Client: The target is a putative nucleotidyltransferase from Cyanophyceae: MIQSISSAQLASYRAHGQKREQERREYQLLRQQKGWFVARQSAQILKQEFRAKRVKLFGSMLYLKRIHRESDLDIAVEGLIDCQYFQAVTRLLDLSDLSVDLVQVEHINTKLLTIINQEGVDL

The starting nanobody, numbered sequentially along its chain, is: QVQLQESGGGLVQAGGSLRLTCALSERLPSGFSPGWFRQPPGKEREFVASLSLRRGSTHYTDSVKGRFTISRDNAENTLYLQMNSLKTEDTAVYYCAARGGRYTEDPSLYKYWGQGTQVTVSS

The two are predicted to dock like this:
Amino acid sequence: MIQSISSAQLASYRAHGQKREQERREYQLLRQQKGWFVARQSAQILKQEFRAKRVKLFGSMLYLKRIHRESDLDIAVEGLIDCQYFQAVTRLLDLSDLSVDLVQVEHINTKLLTIINQEGVDL
Amino acid sequence: QVQLQESGGGLVQAGGSLRLTCALSERLPSGFSPGWFRQPPGKEREFVASLSLRRGSTHYTDSVKGRFTISRDNAENTLYLQMNSLKTEDTAVYYCAARGGRYTEDPSLYKYWGQGTQVTVSS
């Protein structure tokens, strides 16, 4: 019985797969580092310029393996006045090319709030 | 602050078409996601469509794919929903909405809402 794939072909497939996985991991690490840096800048702005009480990072940026090139920066804020929301989001979007998803904890459903409280990281 | 106003609703026979218009009082930054929701009689508000301003991508609920098209006109600060091949199940009050960040199907995460326009599809 003749196999259709040689040992050399199998080794080549494994090497190609290992290289692609390494490149994906390196991208995820770099994006996570950028995400955390921008998140800390965002929290500083929200607290100092917009008088927010608390700011948390949540979502995919917390978990390396969830990070993809379309992953957004998910920020939860407590104490942002409603009339300042538009200005706050615009200000945060000027910090980087990352998309920012700003959530006011006072205006979300209980399910999402519980997730943010359990998994979110204070900034 | 941005204000949204829908127009273009009305009575139409099944199989017909309507184009809904949403006038925005201000240009939305590219990090925002405008969209459309609807509230059928006796039901909760449900997601219809959104447009990612950052990516230019569109998202639709399954029941309207291939029949509805969301688009915008930056020069007029206007969002559109072209509704073709209308069905009686499309009868609802249609709302335009916007949020800072990526699209979501969760209406509690949208900050800005219009007052709604009635669409009635007769058999």
């Amino acid at each position: 019985m003749i196999q259709s794939i040689s040992s050399a072909q199998l080794a080549s497939y494994r090497a190609h797969g290992q290289k692609r996985e390494q490149e994906r991991r390196e991208y995820q690490l770099l994006r996570q580092q950028k995400g955390w840096f921008v998140a800390r800048q965002s929290a500083q702005i929200l607290k100092q310029e917009f008088r927010a009480k608390r700011v948390k990072l949540f979502g995919s940026m917390l978990y390396l393996k969830r990070i993809h090139r379309e992953s957004d920066l998910d920020i939860a804020v407590e104490g942002l006045i409603d009339c300042q929301y538009f200005q706050a989001v615009t200000r945060l979007l000027d910090l980087s090319d990352l998309s920012v998803d700003l959530v006011q904890v006072e205006h979300i459903n209980t399910k999402l709030l519980t997730i943010i409280n359990q998994e979110g990281v204070d900034l | 602050q941005v204000q949204l106003q829908e127009s273009g609703g009305g009575l139409v026979q099944a199989g017909g078409s309507l184009r809904l218009t949403c006038a925005l009082s201000e240009r939305l930054p590219s990090g925002f996601s405008p969209g459309w929701f609807r509230q059928p009689p006796g039901k909760e508000r449900e997601f219809v469509a959104s447009l990612s301003l950052r990516r230019g991508s569109t998202h639709y609920t399954d029941s309207v794919k291939g029949r509805f098209t969301i688009s915008r006109d930056n020069a007029e600060n206007t969002l559109y929903l072209q509704m073709n091949s209308l069905k009686t199940e499309d009868t609802a009050v249609y709302y335009c909405a916007a949020r800072g960040g990526r699209y979501t199907e969760d209406p509690s995460l949208y900050k800005y809402w219009g007052q709604g326009t009635q669409v009635t599809v007769s058999s």

Consultant: Every structure and outcome here comes from prediction, not from measurement.

Client: What does the swap F32I in the binder's CDR1 do?

Consultant: It is expected to hurt badly. Phe32 rests against the target's Phe86 and Val89, a hydrophobic patch on a helix, and with isoleucine no reliable complex emerges. A shorter, branched side chain probably cannot cover the patch as the ring does.

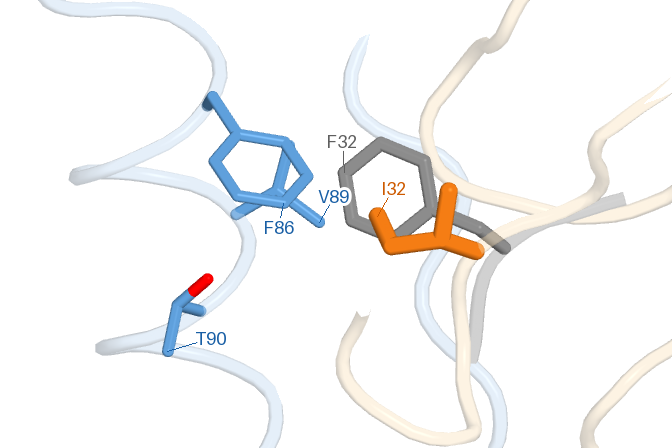
F32I near target Phe86, Val89 and Thr90, with the old side chain gray, the new one orange and target residues blue. Throughout, dashed lines are the polar contacts of just the one model drawn; a bond that most other predictions lack is treated as absent in the text.

Client: What about K111A in CDR3?

Consultant: This mutant ranks lower than the start. Lys111 lies against target Asp82 and Tyr85, forming a salt bridge with the aspartate. Alanine leaves the binder's placement uncertain, and the loss of either bulk or charge could be responsible.

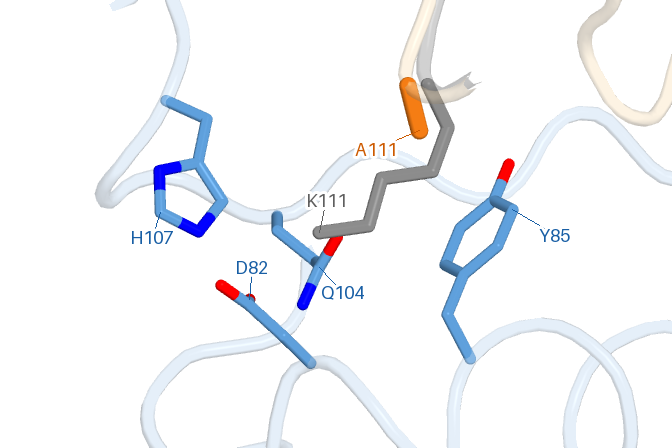
K111A laid onto the earlier design's pose, beside target Asp82 and Tyr85.

Client: And S108P with Y112R, both in CDR3?

Consultant: Together they are expected to hurt. Ser108 only grazes target His107, Ile108 and Asn109, while Tyr112 presses against target Tyr85 and Phe86 and hydrogen-bonds to the latter's backbone. The mutant has no dependable pose. Proline may strain the loop, or arginine's charge may suit the aromatic patch poorly.

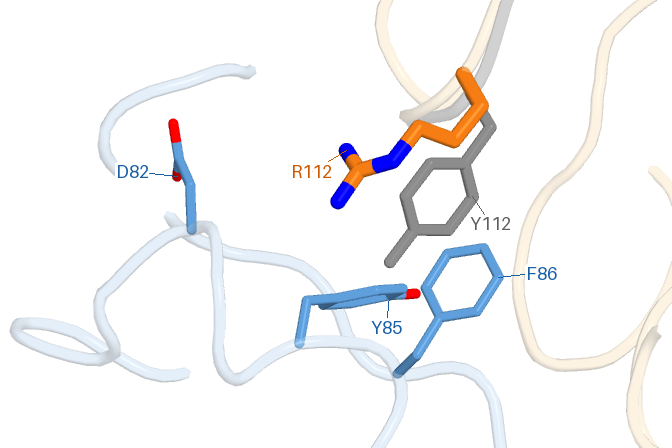
Y112R beside target Asp82, Tyr85 and Phe86.

Client: How does F32T with Y112F fare?

Consultant: It ranks lower, and its docking is uncertain. Threonine removes the ring facing target Phe86 and Val89, while phenylalanine at 112 keeps a ring but drops the hydroxyl. The F32I result makes position 32 a suspect, though neither swap is isolated here.

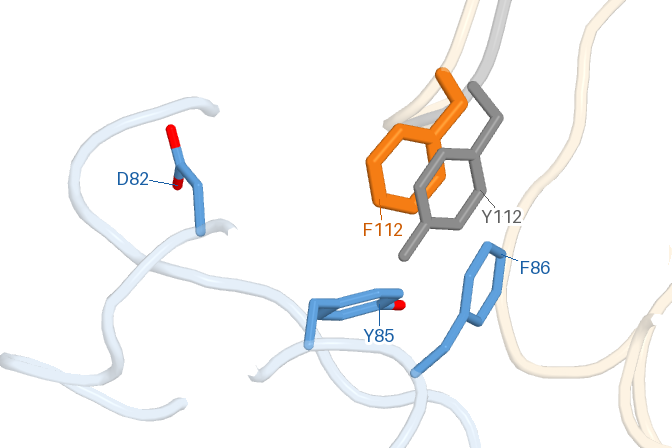
Y112F beside target Asp82, Tyr85 and Phe86.

Client: What happens with Y112L?

Consultant: It ranks far higher and becomes the running best. Leucine still contacts target Tyr85 and Phe86, without tyrosine's hydrogen bond. Elsewhere, binder Gly101 gains a backbone-to-backbone hydrogen bond with target Val100, while binder Arg55 loses its bond to the target's Glu70 backbone and its salt bridge to Asp72. A smaller hydrophobic residue may let CDR3 settle better against the target's strand.

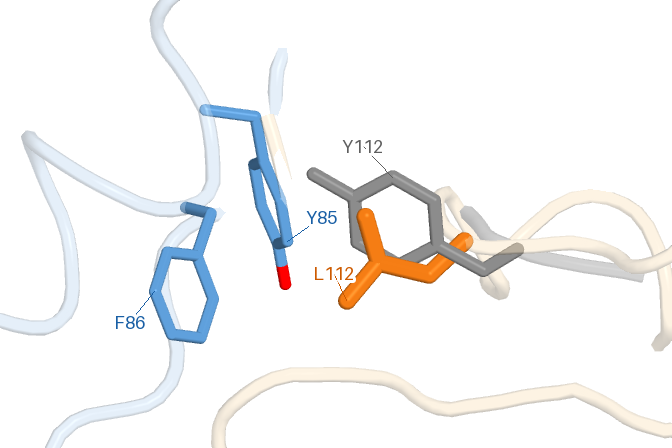
Y112L beside target Tyr85 and Phe86.

Client: With that carried forward, what does L109I in CDR3 do?

Consultant: It is expected to hurt. Binder Leu109 nestles against the target's Ile108 and Leu112, whereas isoleucine only brushes the latter. Branching nearer the backbone seems to fit less well in this setting, even though binder Lys111 picks up contact with target Gln104.

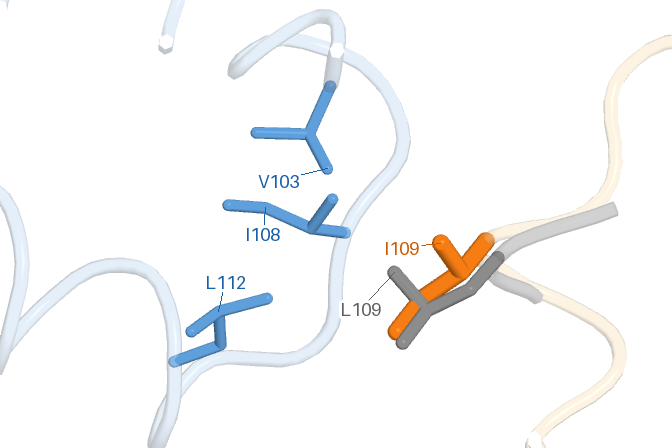
L109I near target Val103, Ile108 and Leu112.

Client: Suppose R55G in CDR2 comes with G100S in CDR3?

Consultant: The ranking is essentially unchanged, so neither is kept. Glycine gives up Arg55's packing and salt bridge with target Glu70. Ser100 retains the backbone hydrogen bond to target Tyr85, and adds contact with the target's Val89 and hydrogen bonds to its Tyr85 and the backbones of its Val100 and Leu102. Gain and loss may cancel, or both may matter little.

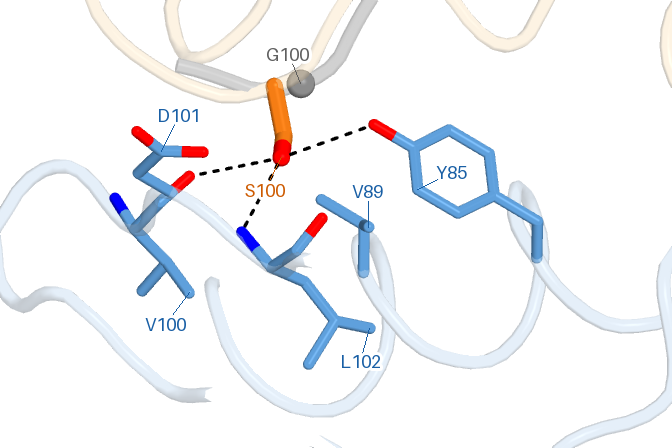
G100S among target Tyr85, Val89, Val100 and Leu102.

Client: How about G101H and D106Y in CDR3?

Consultant: That mutant ranks far lower. Binder Gly101 pairs its backbone with target Val100, and binder Asp106 hydrogen-bonds to target Asn109. With rings at both positions, no convincing complex is predicted. Crowding at the strand and loss of the polar contact are both plausible causes.

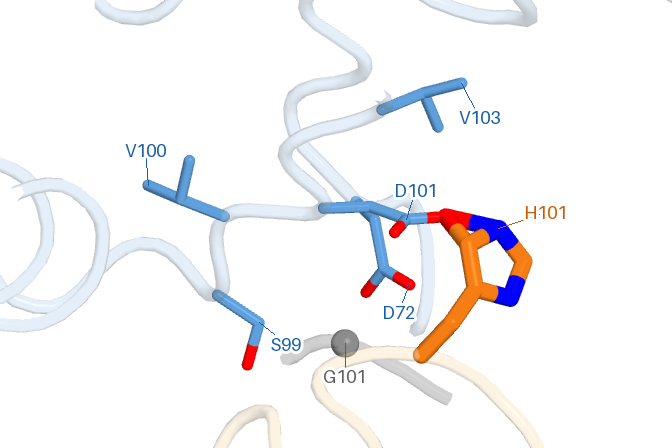
G101H near target Ser99, Val100 and Asp101.

Client: What does L28F do in CDR1?

Consultant: It is expected to hurt a great deal. Leu28 leans on target Phe86, and with phenylalanine the binder cannot be placed reliably. The space beside that target ring may be too tight for another one.

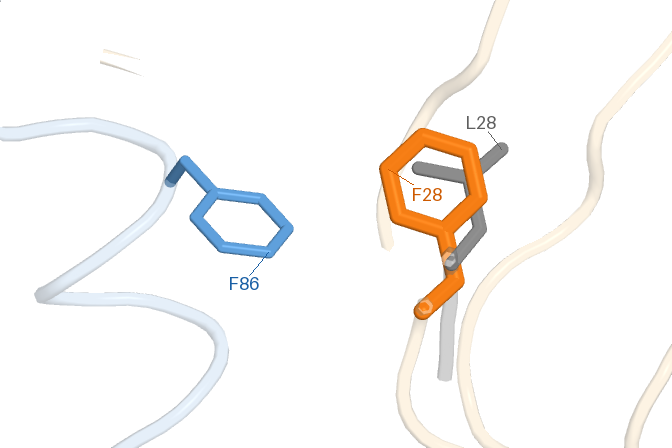
L28F beside target Phe86.

Client: And G100T together with G101L?

Consultant: The pair ranks far lower, with no trustworthy pose. These glycines hydrogen-bond through their backbones to target Tyr85 and Val100, respectively. Larger side chains could block that approach or change the loop's shape, although the earlier serine suggests some room at 100.

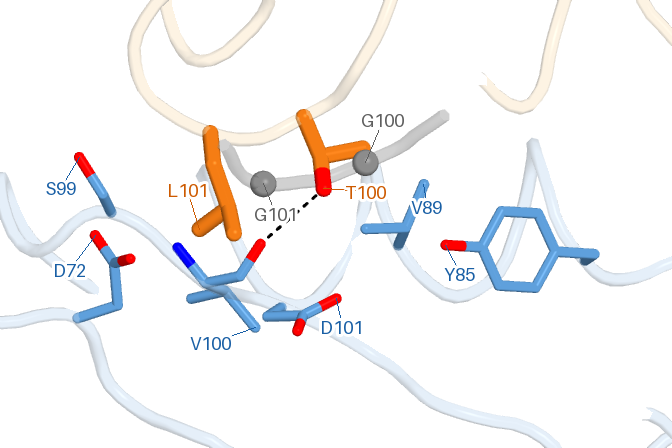
G100T and G101L near target Tyr85, Val89 and Val100.

Client: What comes of pairing L109I with K111V?

Consultant: This combination is expected to help, and both swaps join the running best. Ile109 trades leucine's packing for glancing contacts with target Val103, His107, Ile108 and Leu112. Lys111 by now contacts only target Tyr85, with no salt bridge, whereas valine sits against both Tyr85 and Asp82. Since L109I alone ranks lower, valine makes the difference in this pairing. Taken with the alanine result, that suggests packing counts for more than charge at 111.

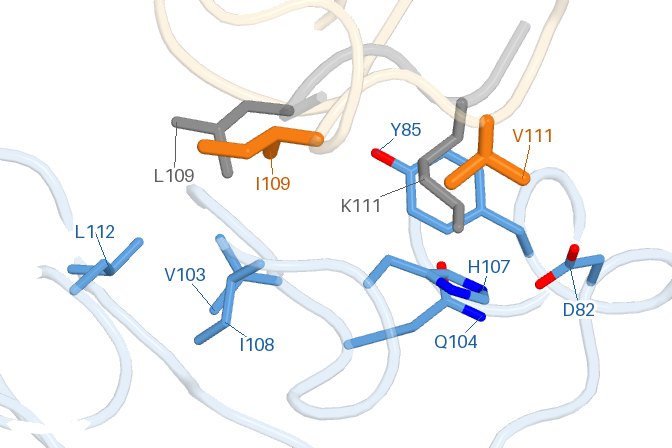
K111V and L109I near target Asp82, Tyr85, Ile108 and Leu112.

Client: Where does L28V with D106Q land?

Consultant: It ranks lower than the running best. Val28 still reaches target Phe86, but Gln106 merely skims target Asn109, where aspartate makes a hydrogen bond. Losing that bond is a likely cause, though the shorter side chain at 28 may contribute.

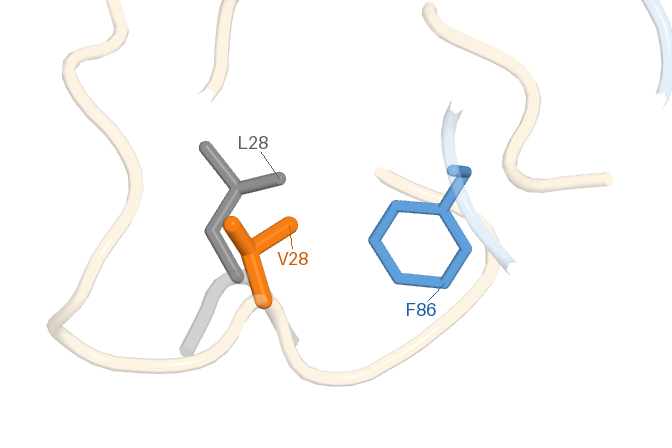
L28V beside target Phe86.

Client: What about Y103N and T104S in CDR3?

Consultant: The mutant ranks higher, and both swaps are carried forward. Neither position holds a stable contact with the target before or after, so direct contacts don't explain it. Elsewhere, binder Arg99 and Gly100 gain hydrogen bonds to the backbone of target Leu102, and binder Ser108 settles against target Ile108, while binder Glu26 leaves target Phe86. The swaps may act indirectly by reshaping the loop.

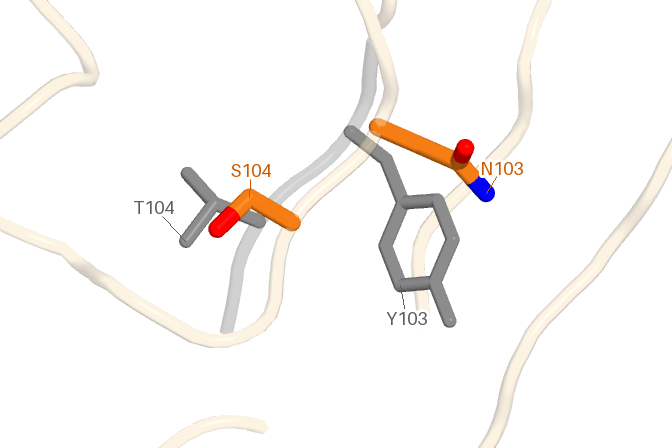
Y103N and T104S, with no target residue close enough to be drawn.

Client: How do F32M and S108G fare together?

Consultant: They are expected to hurt considerably. Phe32 now spans target Phe86, Val89 and Leu93, but methionine misses Leu93. Ser108 contacts target Ile108 and Asn109 and bonds to the latter's backbone, whereas glycine only grazes target His107. Binder Arg99 also loses its bond to target Leu102, and binder Ile109 and Val111 lose some packing. New contacts from the binder's Glu26, Pro29 and Leu112 apparently fail to compensate.

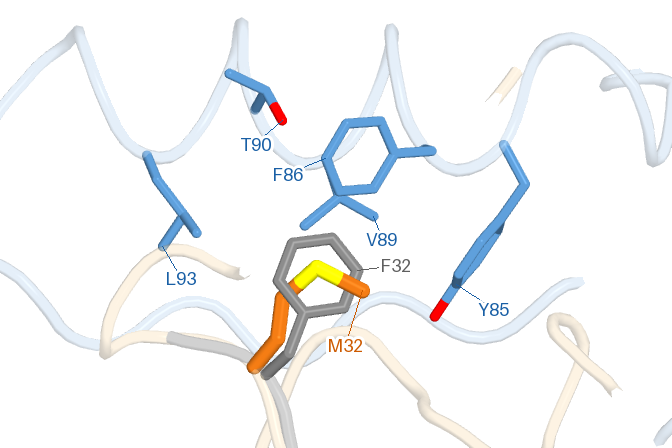
F32M near target Phe86, Val89 and Leu93.

Client: And R54Y in CDR2 with R102E in CDR3?

Consultant: This mutant ranks far lower, and its position on the target is unresolved. Arg54 hydrogen-bonds to target Ser99, while Arg102 forms salt bridges with target Asp72, Asp74 and Asp101. That acidic cluster would probably repel glutamate, though the tyrosine's share cannot be separated out.

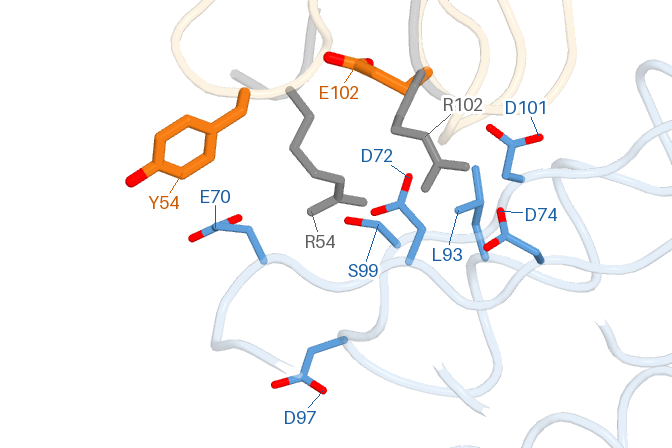
R102E and R54Y laid onto the earlier design's pose, near target Asp72, Asp74, Ser99 and Asp101.

Client: What is predicted for L28I with F32R?

Consultant: They are expected to hurt severely, leaving no reliable complex. Both original residues contact target Phe86, and Phe32 also covers target Val89 and Leu93. Burying arginine's charge there is probably costly, and isoleucine's different branching may add to the problem.

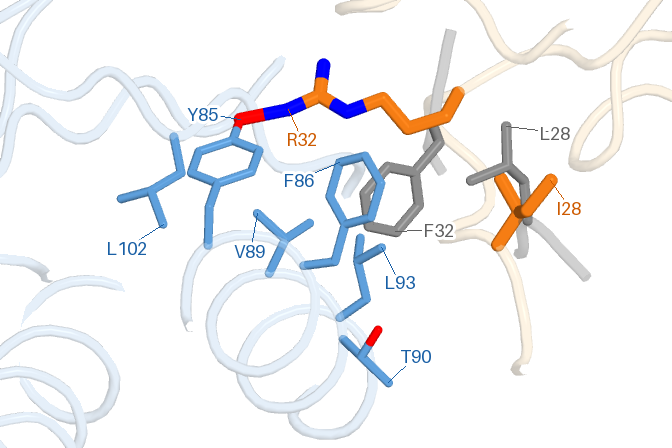
F32R and L28I near target Phe86, Val89 and Leu93.

Client: What about G100Y with S108L?

Consultant: It ranks far lower, with no well-defined docking. Gly100 bonds through its backbone to target Tyr85 and Leu102, probably leaving too little room for tyrosine. Leucine at 108 adds bulk and removes a hydroxyl where serine bonds to the backbone of target Asn109. Either swap could be responsible.

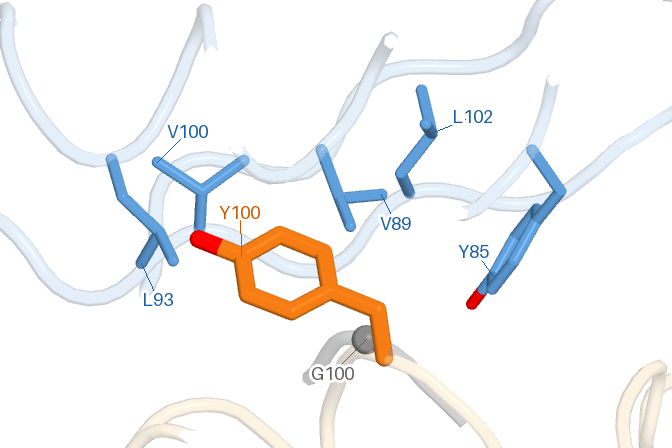
G100Y among target Tyr85, Val89, Val100 and Leu102.

Client: Which design is best overall?

Consultant: The one carrying Y103N, T104S, L109I, K111V and Y112L ranks far higher than the start, with a confidently predicted interface: QVQLQESGGGLVQAGGSLRLTCALSERLPSGFSPGWFRQPPGKEREFVASLSLRRGSTHYTDSVKGRFTISRDNAENTLYLQMNSLKTEDTAVYYCAARGGRNSEDPSIYVLWGQGTQVTVSS

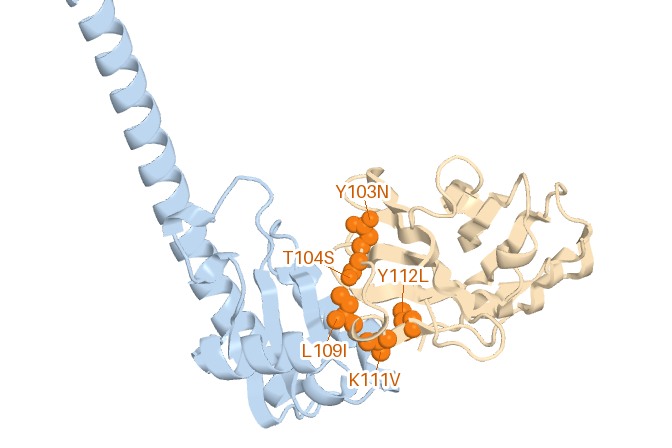
The final complex, with the target pale blue, the binder pale orange and side chains that differ from the start as orange spheres.

Client: So what does this target want from a binder?

Consultant: The predictions favor hydrophobic cover for the target helix bearing Tyr85, Phe86, Val89 and Leu93. The binder supplies it with a ring at Phe32 and aliphatic side chains at Leu28, Val111 and Leu112, supported by Val2 and Pro29.

They also favor positive charge facing the target's acidic residues, with binder Arg102 meeting Asp72, Asp74 and Asp101, and binder Arg99 sharing Asp101. Small binder residues at 100 and 101 appear to let CDR3 bond to the target's strand, and short polar ones at 106 and 108 suit target Asn109. The binder's Asn103 and Ser104 are favored as a pair, and its Ile109 only alongside Val111.

The predictions argue against replacing the binder's Phe32, putting a ring at 28 or trimming 111 to alanine. On the less certain evidence of paired swaps, they also disfavor bulky residues at 100 and 101, losing the hydrogen bonds at 106 and 108, and negative charge at 102.